The starting design was an antibody Fv that sat across the strands and an adjoining helix of UPF0250 protein COB30_24000, from an Ectothiorhodospiraceae bacterium. All structures and effects on binding described here were computed, and none was tested experimentally.

Target: MSTDDTDNNGKNNGINNGNNGDRATNRNHSDDLESVIKYPCEFPVKAMGKNDAQLEAAVLDIIHRHAPGLKEGAIKTRPSSNGKYLSITITITAQNRAQLDAIYQELTDCERVLMAL

Starting design: VH: QVQLQQSGAELVKPGASVKISCKASGYDFTKTLINWVKQRPGKGLEWIGQIIAEDDEVNYNGKFKGKATLTADKSSSTAYMQFSSLTSEDSAVYFCARMGFFPGHDKNYWGQGTTLTVSS VL: DIQMTQTTSSLSASLGDRVSISCRASQDISSFLNWYQQKPDGTVKLLIHYAKFSASGVPSRFSGSGFGTDYSLTITNLEQEDIATYFCQQLDDSPYTFGAGTKLEIK

This is the structural model for those sequences.
Amino acid sequence: MSTDDTDNNGKNNGINNGNNGDRATNRNHSDDLESVIKYPCEFPVKAMGKNDAQLEAAVLDIIHRHAPGLKEGAIKTRPSSNGKYLSITITITAQNRAQLDAIYQELTDCERVLMAL
Amino acid sequence: QVQLQQSGAELVKPGASVKISCKASGYDFTKTLINWVKQRPGKGLEWIGQIIAEDDEVNYNGKFKGKATLTADKSSSTAYMQFSSLTSEDSAVYFCARMGFFPGHDKNYWGQGTTLTVSS
Amino acid sequence: DIQMTQTTSSLSASLGDRVSISCRASQDISSFLNWYQQKPDGTVKLLIHYAKFSASGVPSRFSGSGFGTDYSLTITNLEQEDIATYFCQQLDDSPYTFGAGTKLEIK
């Protein structure tokens, strides 16, 4: 068995961009496997809503429950040009698609979240 | 289920005003954000702005500030885009759309488009 | 404003081919990028969210890649139904600008 990146466990190459299937043994253009996001990966979860502390607290609560152990500097915010709306980006180490789906389901259900990217 | 249904094609003269509608159904309009997009032949797509129906707050692309006015009517679940002082440069297809939700929790919907023709 | 550049305005290919459509941002957009397909009848459909996640119902022959400022949409095993114009859009910061589009034709 080749050890050349066939195991993407423990290597975050920032590539969880879906251009490489980790189980693909042969690639050709006609039946190529869809690019698969390789977990674990750094994933910036972005949510937007009204600019108040309650938005930030709600988004952090959702993220922390599904992805505890956020690194320092994981949270970035950017207000809209008129200052009334806030974009919050929280970078997590995503473990699998189910984790991301759970996060986005809660963000979608959150009344304070107007967009989740 | 979820639909964004736009008003029909408009043929207008230069200098006139027009109001295009986008009726939402199948979800709670008051907690949504509706985007508007312009498409001229050969010019691609241009983001006009977005409106939050709950409080009528609008974030405009500066290119369209003063040209387009975005409003919403919560009681009819309808977003509107109004132009004034129309010129031939305003001839385009205009879309309303919900954008920005992660696939699988899909809140990404586009209206069918409204063709506006400004001709003398 | 973030400028989105699709340098190829049109692309001609054969059925069964593999093509890639490029999109470049004027600054790092942290993969907050969507790909859209506009069919000849004018209908617009989301293909790819966050640079690489497929929307519901999108065939697996469509895939997205890239990070930072450089992104691409790859279509394999081209089919007749893939005749369309493809747009990228950044959603990192407003105004949420689009590329000029790449028209795909099947020869």
């Amino acid at each position: 068995m080749s050890t050349d990146d066939t195991d993407n466990n423990g290597k975050n190459n920032g590539i969880n961009n879906g251009n490489n299937g980790d189980r693909a043994t042969n690639r050709n253009h006609s039946d190529d496997l869809e690019s698969v996001i390789k977990y674990p990966c750094e994933f910036p979860v972005k949510a937007m809503g009204k600019n108040d502390a309650q938005l930030e607290a709600a988004v952090l609560d959702i993220i922390h429950r599904h992805a505890p152990g956020l690194k320092e500097g994981a949270i970035k915010t950017r207000p809209s040009s008129n200052g009334k709306y806030l974009s919050i980006t929280i970078t997590i180490t995503a473990q699998n698609r189910a984790q991301l789906d759970a996060i986005y389901q809660e963000l979608t259900d959150c009344e304070r979240v107007l967009m989740a990217l | 289920q979820v639909q964004l249904q736009q008003s029909g094609a408009e043929l207008v003269k230069p200098g006139a005003s027009v109001k295009i509608s986008c009726k939402a159904s199948g979800y709670d309009f008051t907690k949504t954000l509706i985007n508007w997009v312009k498409q001229r032949p050969g010019k691609g797509l241009e983001w006009i702005g977005q409106i939050i129906a709950e409080d009528d707050e609008v974030n405009y692309n500066g290119k369209f500030k003063g040209k387009a006015t975005l409003t919403a009517d919560k009681s009819s679940s309808t977003a509107y885009m109004q132009f004034s002082s129309l010129t031939s440069e305003d001839s385009a297809v205009y879309f309303c759309a919900r954008m920005g939700f992660f696939p699988g929790h899909d809140k990404n919907y586009w209206g069918q488009g409204t063709t506006l023709t400004v001709s003398s | 404003d973030i400028q989105m550049t699709q340098t190829t305005s049109s692309l001609s290919a054969s059925l069964g081919d593999r093509v890639s459509i490029s999109c470049r941002a004027s600054q790092d957009i942290s993969s907050f990028l969507n790909w859209y397909q506009q069919k000849p009848d004018g209908t617009v459909k989301l293909l790819i969210h966050y640079a690489k996640f497929s929307a519901s119902g999108v065939p697996s022959r469509f895939s997205g890649s890239g990070f930072g400022t450089d992104y691409s949409l790859t279509i394999t095993n081209l089919e007749q139904e893939d005749i369309a114009t493809y747009f990228c859009q950044q959603l990192d910061d407003s105004p949420y600008t689009f590329g000029a589009g790449t028209k795909l034709e099947i020869k």

Binder residues are marked HC (heavy chain) or LC (light chain) and numbered sequentially along each chain; unmarked residues belong to the target. CDR-H3 made backbone hydrogen bonds with Ala116, while LC aromatic rings covered Ile37, Phe43 and Pro44. Acidic residues in CDR-H2 paired with Lys50 and Lys84, and LC Asp92 with Lys46 and Arg78. Each round modified the best design so far, called the parent sequence.

## Round 1: HC 55 and 100, LC 32

Changing HC aspartate 55 to glutamine, HC glycine 100 to threonine and LC phenylalanine 32 to tyrosine was predicted to weaken binding. In the parent sequence, these residues had respectively paired with Lys50, hydrogen-bonded to Ala116 and rested against Pro44, Lys46 and Leu117. The variant could not be placed reliably, so lost charge and crowding were only possible explanations.

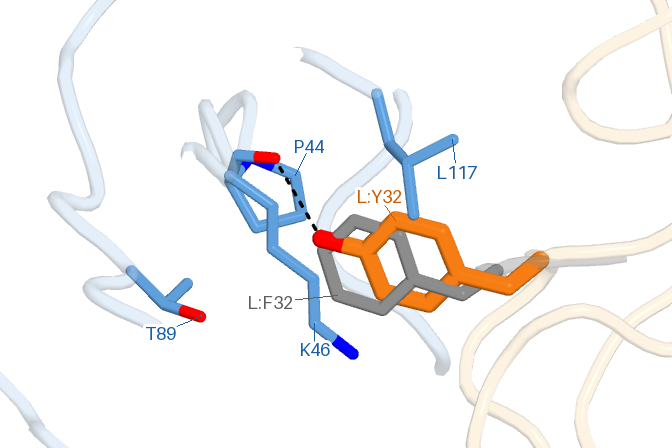
LC phenylalanine 32 to tyrosine near Pro44, Lys46 and Leu117, with the old side chain gray, the new one orange and target residues blue. Dashes in these pictures mark polar contacts in a single prediction; the text counts only contacts that most of the models share.

## Round 2: HC 52 and 57, LC 96

With HC isoleucine 52 to methionine, HC glutamate 57 to arginine and LC tyrosine 96 to lysine, computed affinity declined steeply. HC Ile52 had contacted Tyr85 and Leu114, and HC Glu57 had formed a salt bridge with Lys84. Reversing that charge may have introduced repulsion, although no dependable structure emerged.

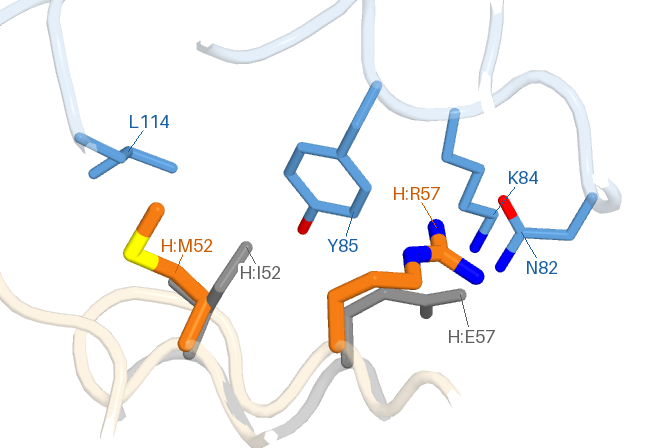
HC glutamate 57 to arginine and isoleucine 52 to methionine, overlaid on the earlier pose near Lys84, Tyr85 and Leu114.

## Round 3: HC 54, 55 and 100

HC glutamate 54 to phenylalanine, HC aspartate 55 to leucine and HC glycine 100 to serine brought a large predicted impairment. CDR-H2 lost two acids, one without a lasting partner and one paired with Lys50, and a side chain appeared beside Ala116. The modelled complex was too uncertain to suggest which mattered.

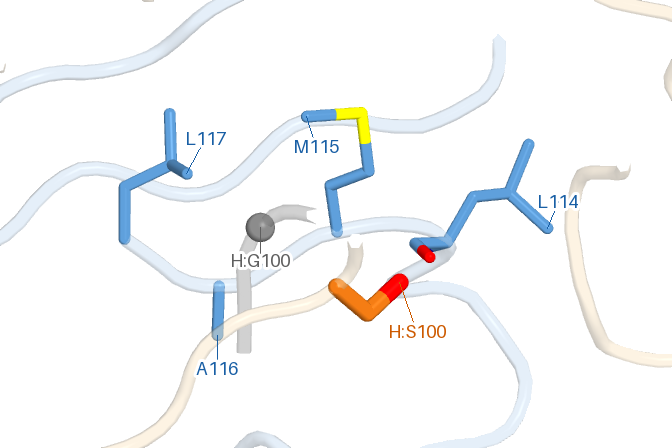
HC glycine 100 to serine, overlaid on the earlier pose near Met115 and Ala116.

## Round 4: LC 32, 91 and 92

Against LC phenylalanine 32 to glycine, LC leucine 91 to valine and LC aspartate 92 to asparagine, the parent sequence held a wide predicted advantage. No convincing binding mode was found. The substitutions removed nonpolar bulk around Leu117 and the charge that engaged Lys46 and Arg78, plausibly undermining both packing and attraction.

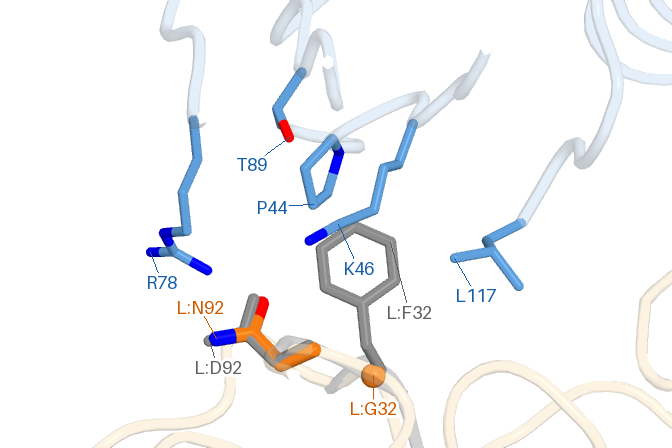
LC aspartate 92 to asparagine and phenylalanine 32 to glycine, overlaid on the earlier pose near Lys46, Arg78 and Leu117.

## Round 5: LC 52 and 96

The variant carrying LC lysine 52 to arginine and LC tyrosine 96 to proline showed poorer modelled binding. Arginine kept the contact with Ile37 but not Asn17, and proline gave up a slight contact with Met48. The binder shifted and LC Asp92 lost its salt bridge to Arg78, perhaps because proline constrained CDR-L3.

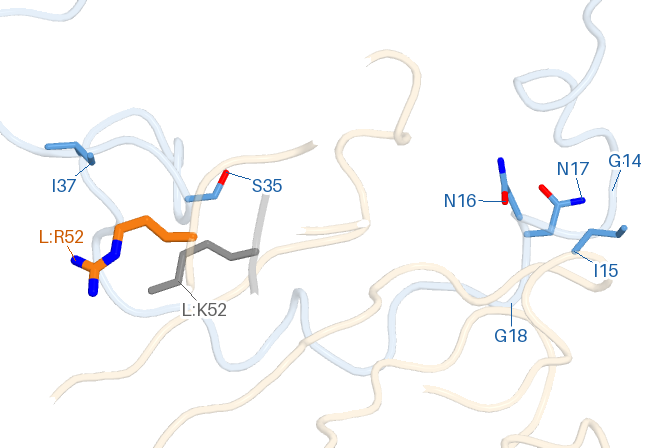
LC lysine 52 to arginine near Asn17 and Ile37.

## Round 6: LC 53 and 96

Changing LC phenylalanine 53 to leucine and LC tyrosine 96 to histidine was predicted to leave binding about the same. Leucine held Ile37 but lost Phe43, while histidine grazed Met115 instead of Met48. Both substitutions seemed tolerated, but the starting design remained the parent sequence.

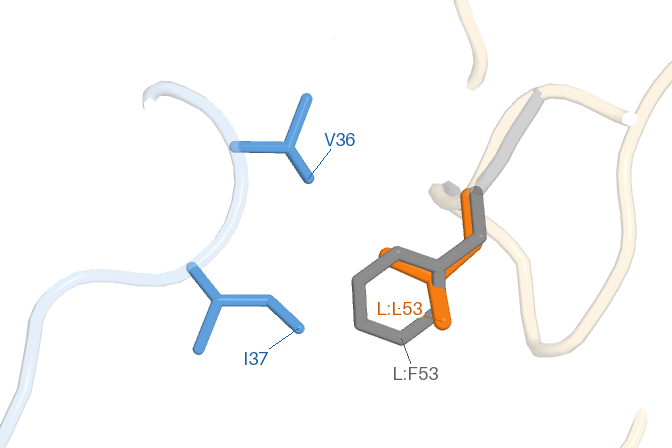
LC phenylalanine 53 to leucine near Val36 and Ile37, with the old binder overlaid on the new pose.

## Round 7: HC 101, LC 52 and 94

With HC phenylalanine 101 to histidine, LC lysine 52 to isoleucine and LC serine 94 to aspartate, computed affinity improved. Histidine surrendered the phenyl ring's packing but kept the backbone bond to Ala116. Isoleucine found a nonpolar partner in Val36, aspartate approached Ser80 and Ser81, and HC Gln50 gained a hydrogen bond with Tyr85 as the binder moved. No single substitution could be credited, and all three were carried forward.

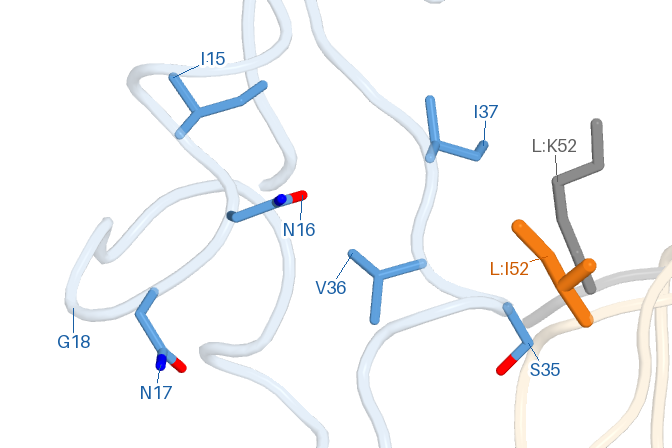
LC lysine 52 to isoleucine near Asn17, Val36 and Ile37.

## Round 8: HC 33, LC 53 and 94

HC leucine 33 to isoleucine, LC phenylalanine 53 to methionine and LC aspartate 94 to lysine amounted to a predicted impairment. Isoleucine retained Leu114 but lost Tyr85 and Met115, and lysine left Ser80 and Ser81. These losses may have outweighed methionine's added reach to Arg97 and new CDR-H2 salt bridges.

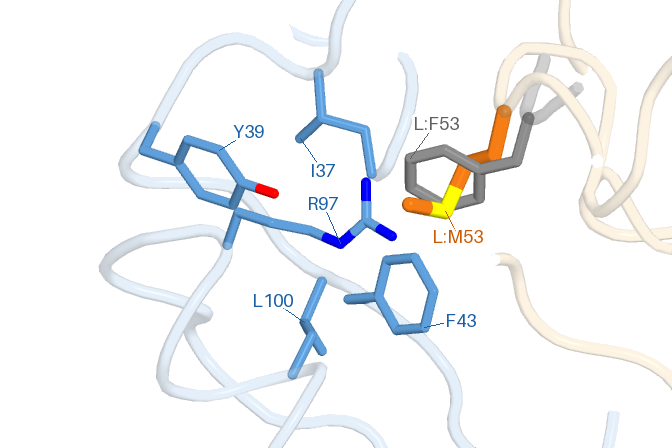
LC phenylalanine 53 to methionine near Ile37, Phe43 and Arg97.

## Round 9: LC 91

For LC leucine 91 to tyrosine, the predicted advantage lay with the parent sequence. The ring kept Leu117 and added Lys46, but the binder moved, separating HC Lys31 from Glu111 and HC Gln50 from Tyr85. Extra bulk in CDR-L3 apparently bought a local contact at the expense of distant ones.

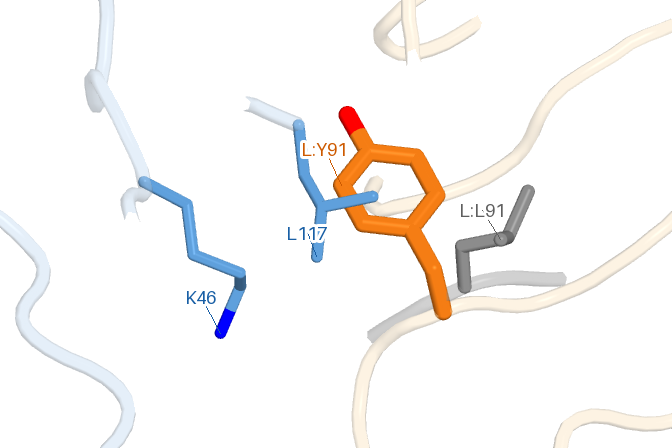
LC leucine 91 to tyrosine near Lys46 and Leu117.

## Round 10: HC 31 and 105

The variant with HC lysine 31 to serine and HC histidine 105 to lysine showed weaker modelled binding. Serine could not sustain the salt bridge to Glu111. The new lysine only brushed Gln105, whereas histidine had hydrogen-bonded to it and leaned on Tyr104. Either loss could have loosened the hold on this side of the target.

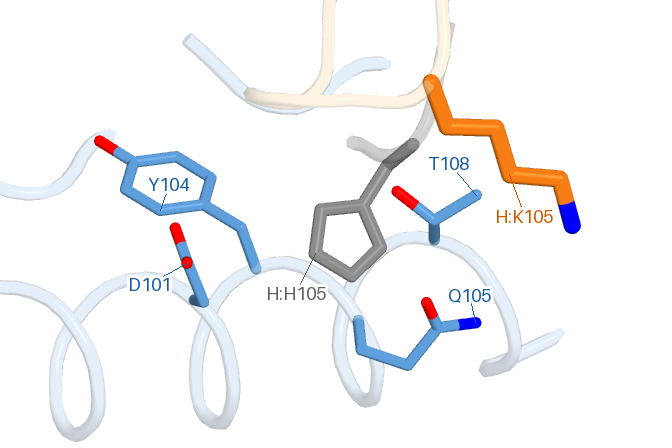
HC histidine 105 to lysine near Tyr104 and Gln105.

## Round 11: HC 32 and 100

Changing HC threonine 32 to lysine and HC glycine 100 to leucine was predicted to weaken binding. Lysine gained hydrogen bonds to the backbone of Thr108 and Val113, but leucine hardly met Ala116, and contacts with Glu111 and Tyr85 were lost elsewhere. Bulk in place of glycine may have displaced CDR-H3.

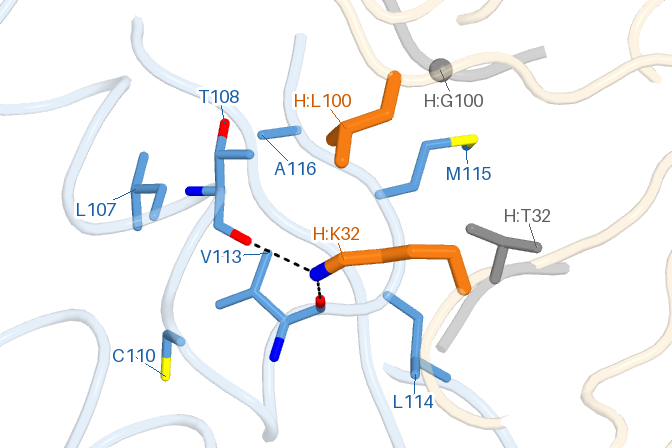
HC threonine 32 to lysine and glycine 100 to leucine near Thr108, Val113 and Ala116.

## Round 12: HC 33 and 52

With HC leucine 33 to phenylalanine and HC isoleucine 52 to aspartate, computed affinity rose above that of the parent sequence. Phenylalanine kept Tyr85 and Leu114 and traded Met115 for Met48. Where isoleucine had merely rested against Lys50, aspartate formed a salt bridge, and it also hydrogen-bonded to Tyr85. The pair seemed to suit a nonpolar patch with a basic rim, and both were kept.

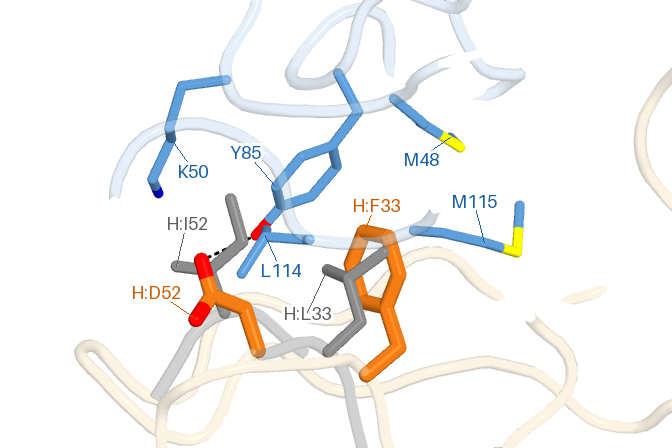
HC isoleucine 52 to aspartate and leucine 33 to phenylalanine near Met48, Lys50 and Tyr85.

## Round 13: HC 103

HC proline 103 to phenylalanine was a predicted improvement. Proline had only skimmed Arg97 and Asp101, whereas the ring lay against Arg97, Leu100 and Tyr104. Covering this helical face from CDR-H3 probably more than repaid the hydrogen bonds that HC His105 lost to the helix backbone. The substitution joined the parent sequence.

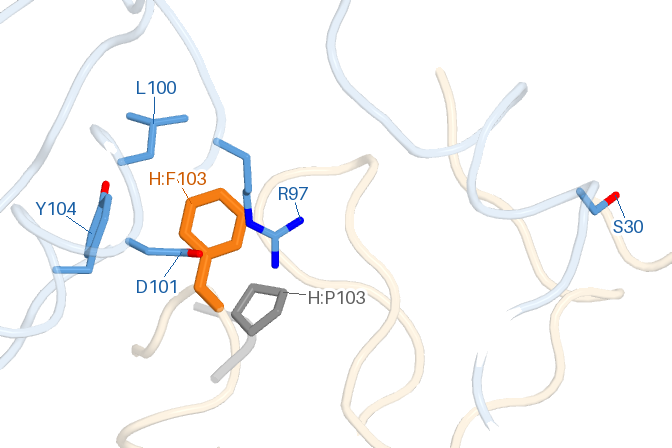
HC proline 103 to phenylalanine near Arg97, Leu100 and Tyr104.

## Round 14: HC 59

Against HC asparagine 59 to aspartate, the prediction favored the parent sequence. Asparagine had hydrogen-bonded to the backbone of Asn82, while aspartate made only glancing contact with that loop. The two side chains are nearly the same size, which pointed to the missing amide donor or the added charge.

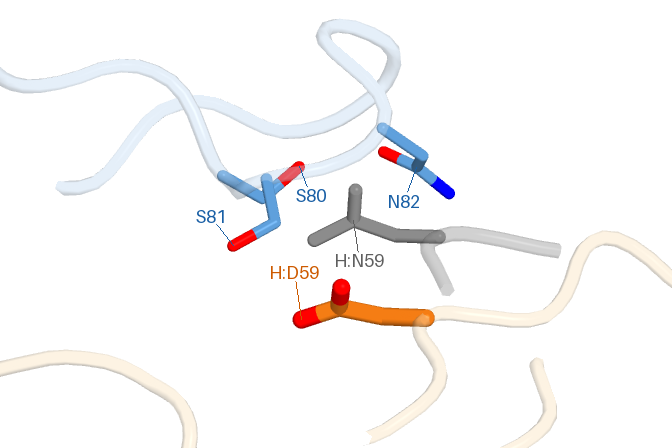
HC asparagine 59 to aspartate near Ser80, Ser81 and Asn82.

## Round 15: LC 32 and 50

The variant with LC phenylalanine 32 to aspartate and LC tyrosine 50 to leucine showed far poorer modelled binding. Between them, the rings had covered Phe43, Pro44, Lys46, Thr89 and Leu117. A small acid and a leucine presumably could not replace that broad packing, though the variant's placement was unresolved.

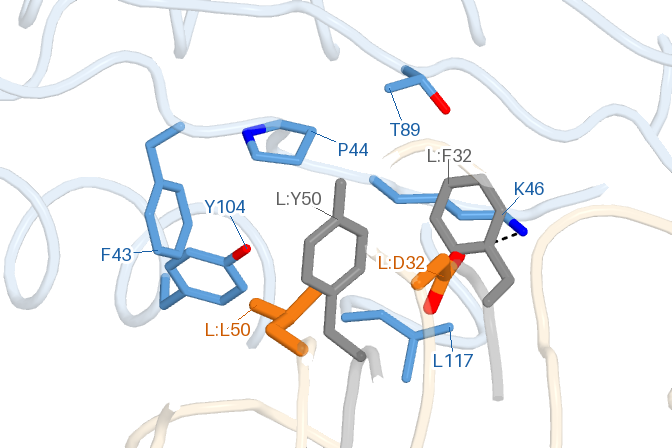
LC phenylalanine 32 to aspartate and tyrosine 50 to leucine near Phe43, Pro44 and Leu117.

## Round 16: HC 31 and 59, LC 96

With HC lysine 31 to glutamine, HC asparagine 59 to glutamine and LC tyrosine 96 to phenylalanine, computed affinity fell sharply. The glutamines lost their predecessors' hydrogen bonds to the backbone of Thr108 and Asn82, while phenylalanine stayed at the fringe near Met115. HC Asp52 also lost its bond to Tyr85, suggesting an accumulation of polar losses.

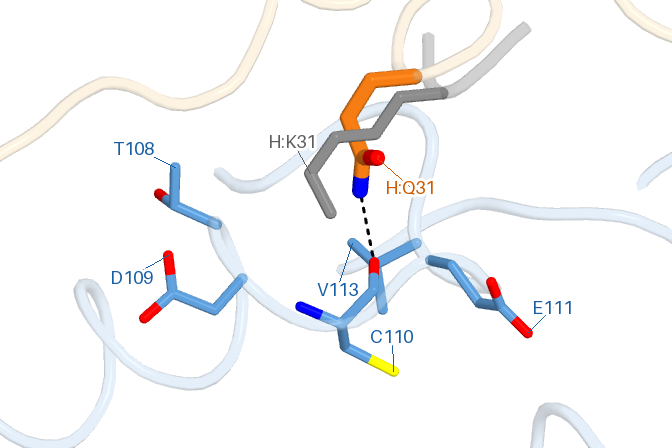
HC lysine 31 to glutamine near Thr108 and Glu111.

## Round 17: HC 100, LC 96

HC glycine 100 to lysine with LC tyrosine 96 to lysine caused a severe predicted impairment. The HC lysine reached the Val113 backbone and Leu114, and the LC lysine met Met115, but hydrogen bonds to the backbone of Ser81 and Asn82 disappeared. Placing charges against a nonpolar strand may have cost more than the new contacts returned.

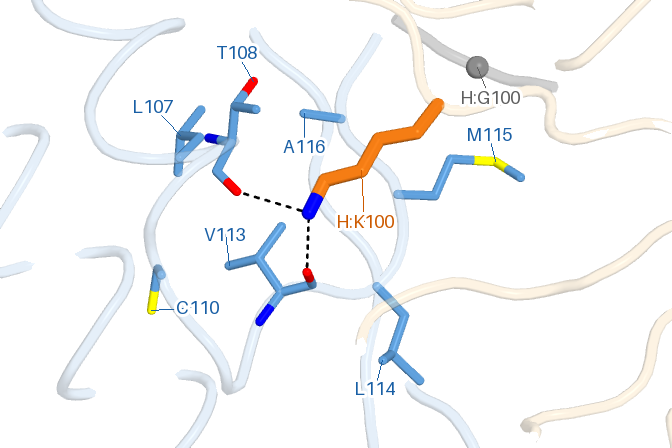
HC glycine 100 to lysine near Val113 and Leu114, with the old binder overlaid on the new pose.

## What the target wanted

The best design combined the substitutions of rounds 7, 12 and 13. It had a confidently modelled interface and was predicted to bind far better than the start.

Final design: VH: QVQLQQSGAELVKPGASVKISCKASGYDFTKTFINWVKQRPGKGLEWIGQIDAEDDEVNYNGKFKGKATLTADKSSSTAYMQFSSLTSEDSAVYFCARMGHFFGHDKNYWGQGTTLTVSS VL: DIQMTQTTSSLSASLGDRVSISCRASQDISSFLNWYQQKPDGTVKLLIHYAIFSASGVPSRFSGSGFGTDYSLTITNLEQEDIATYFCQQLDDDPYTFGAGTKLEIK

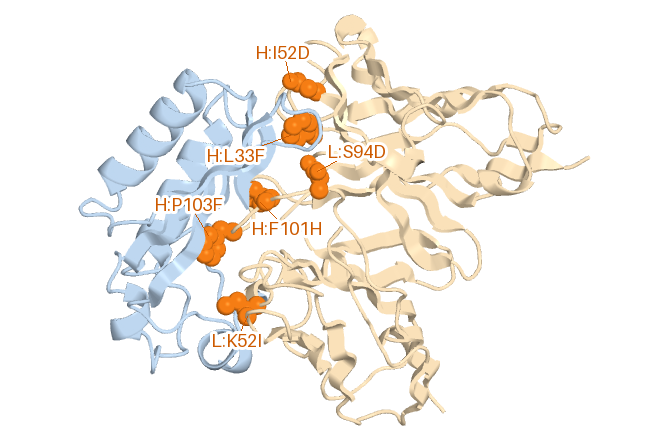
The final complex, with the target pale blue, the binder pale orange and side chains that differ from the start as orange spheres.

The predictions favored a backbone hydrogen bond from HC 101 to Ala116, surrounded by aromatic rings: HC Phe33 over Met48, Tyr85 and Leu114, HC Phe103 against the helix, and LC Phe32 and LC Tyr50 around Pro44. Among the gains, only that of HC Phe103 was isolated.

Around this core, the favored design set acids at HC 52, 55 and 57 against Lys50 and Lys84, and at LC 92 and 93 against the patch formed by Lys46 and Arg78. HC Lys31, HC Asn59, HC His105 and LC Asp94 supplied hydrogen bonds at the edges.

Single substitutions argued against tyrosine in place of leucine at LC 91 and aspartate at HC 59. Every variant that replaced HC Gly100 or LC Phe32, or removed a salt-bridging acid, was also predicted to bind worse, though always alongside other substitutions. Overall, the predictions favored keeping HC 100 small, covering the nonpolar surfaces with rings and placing charges where they had partners.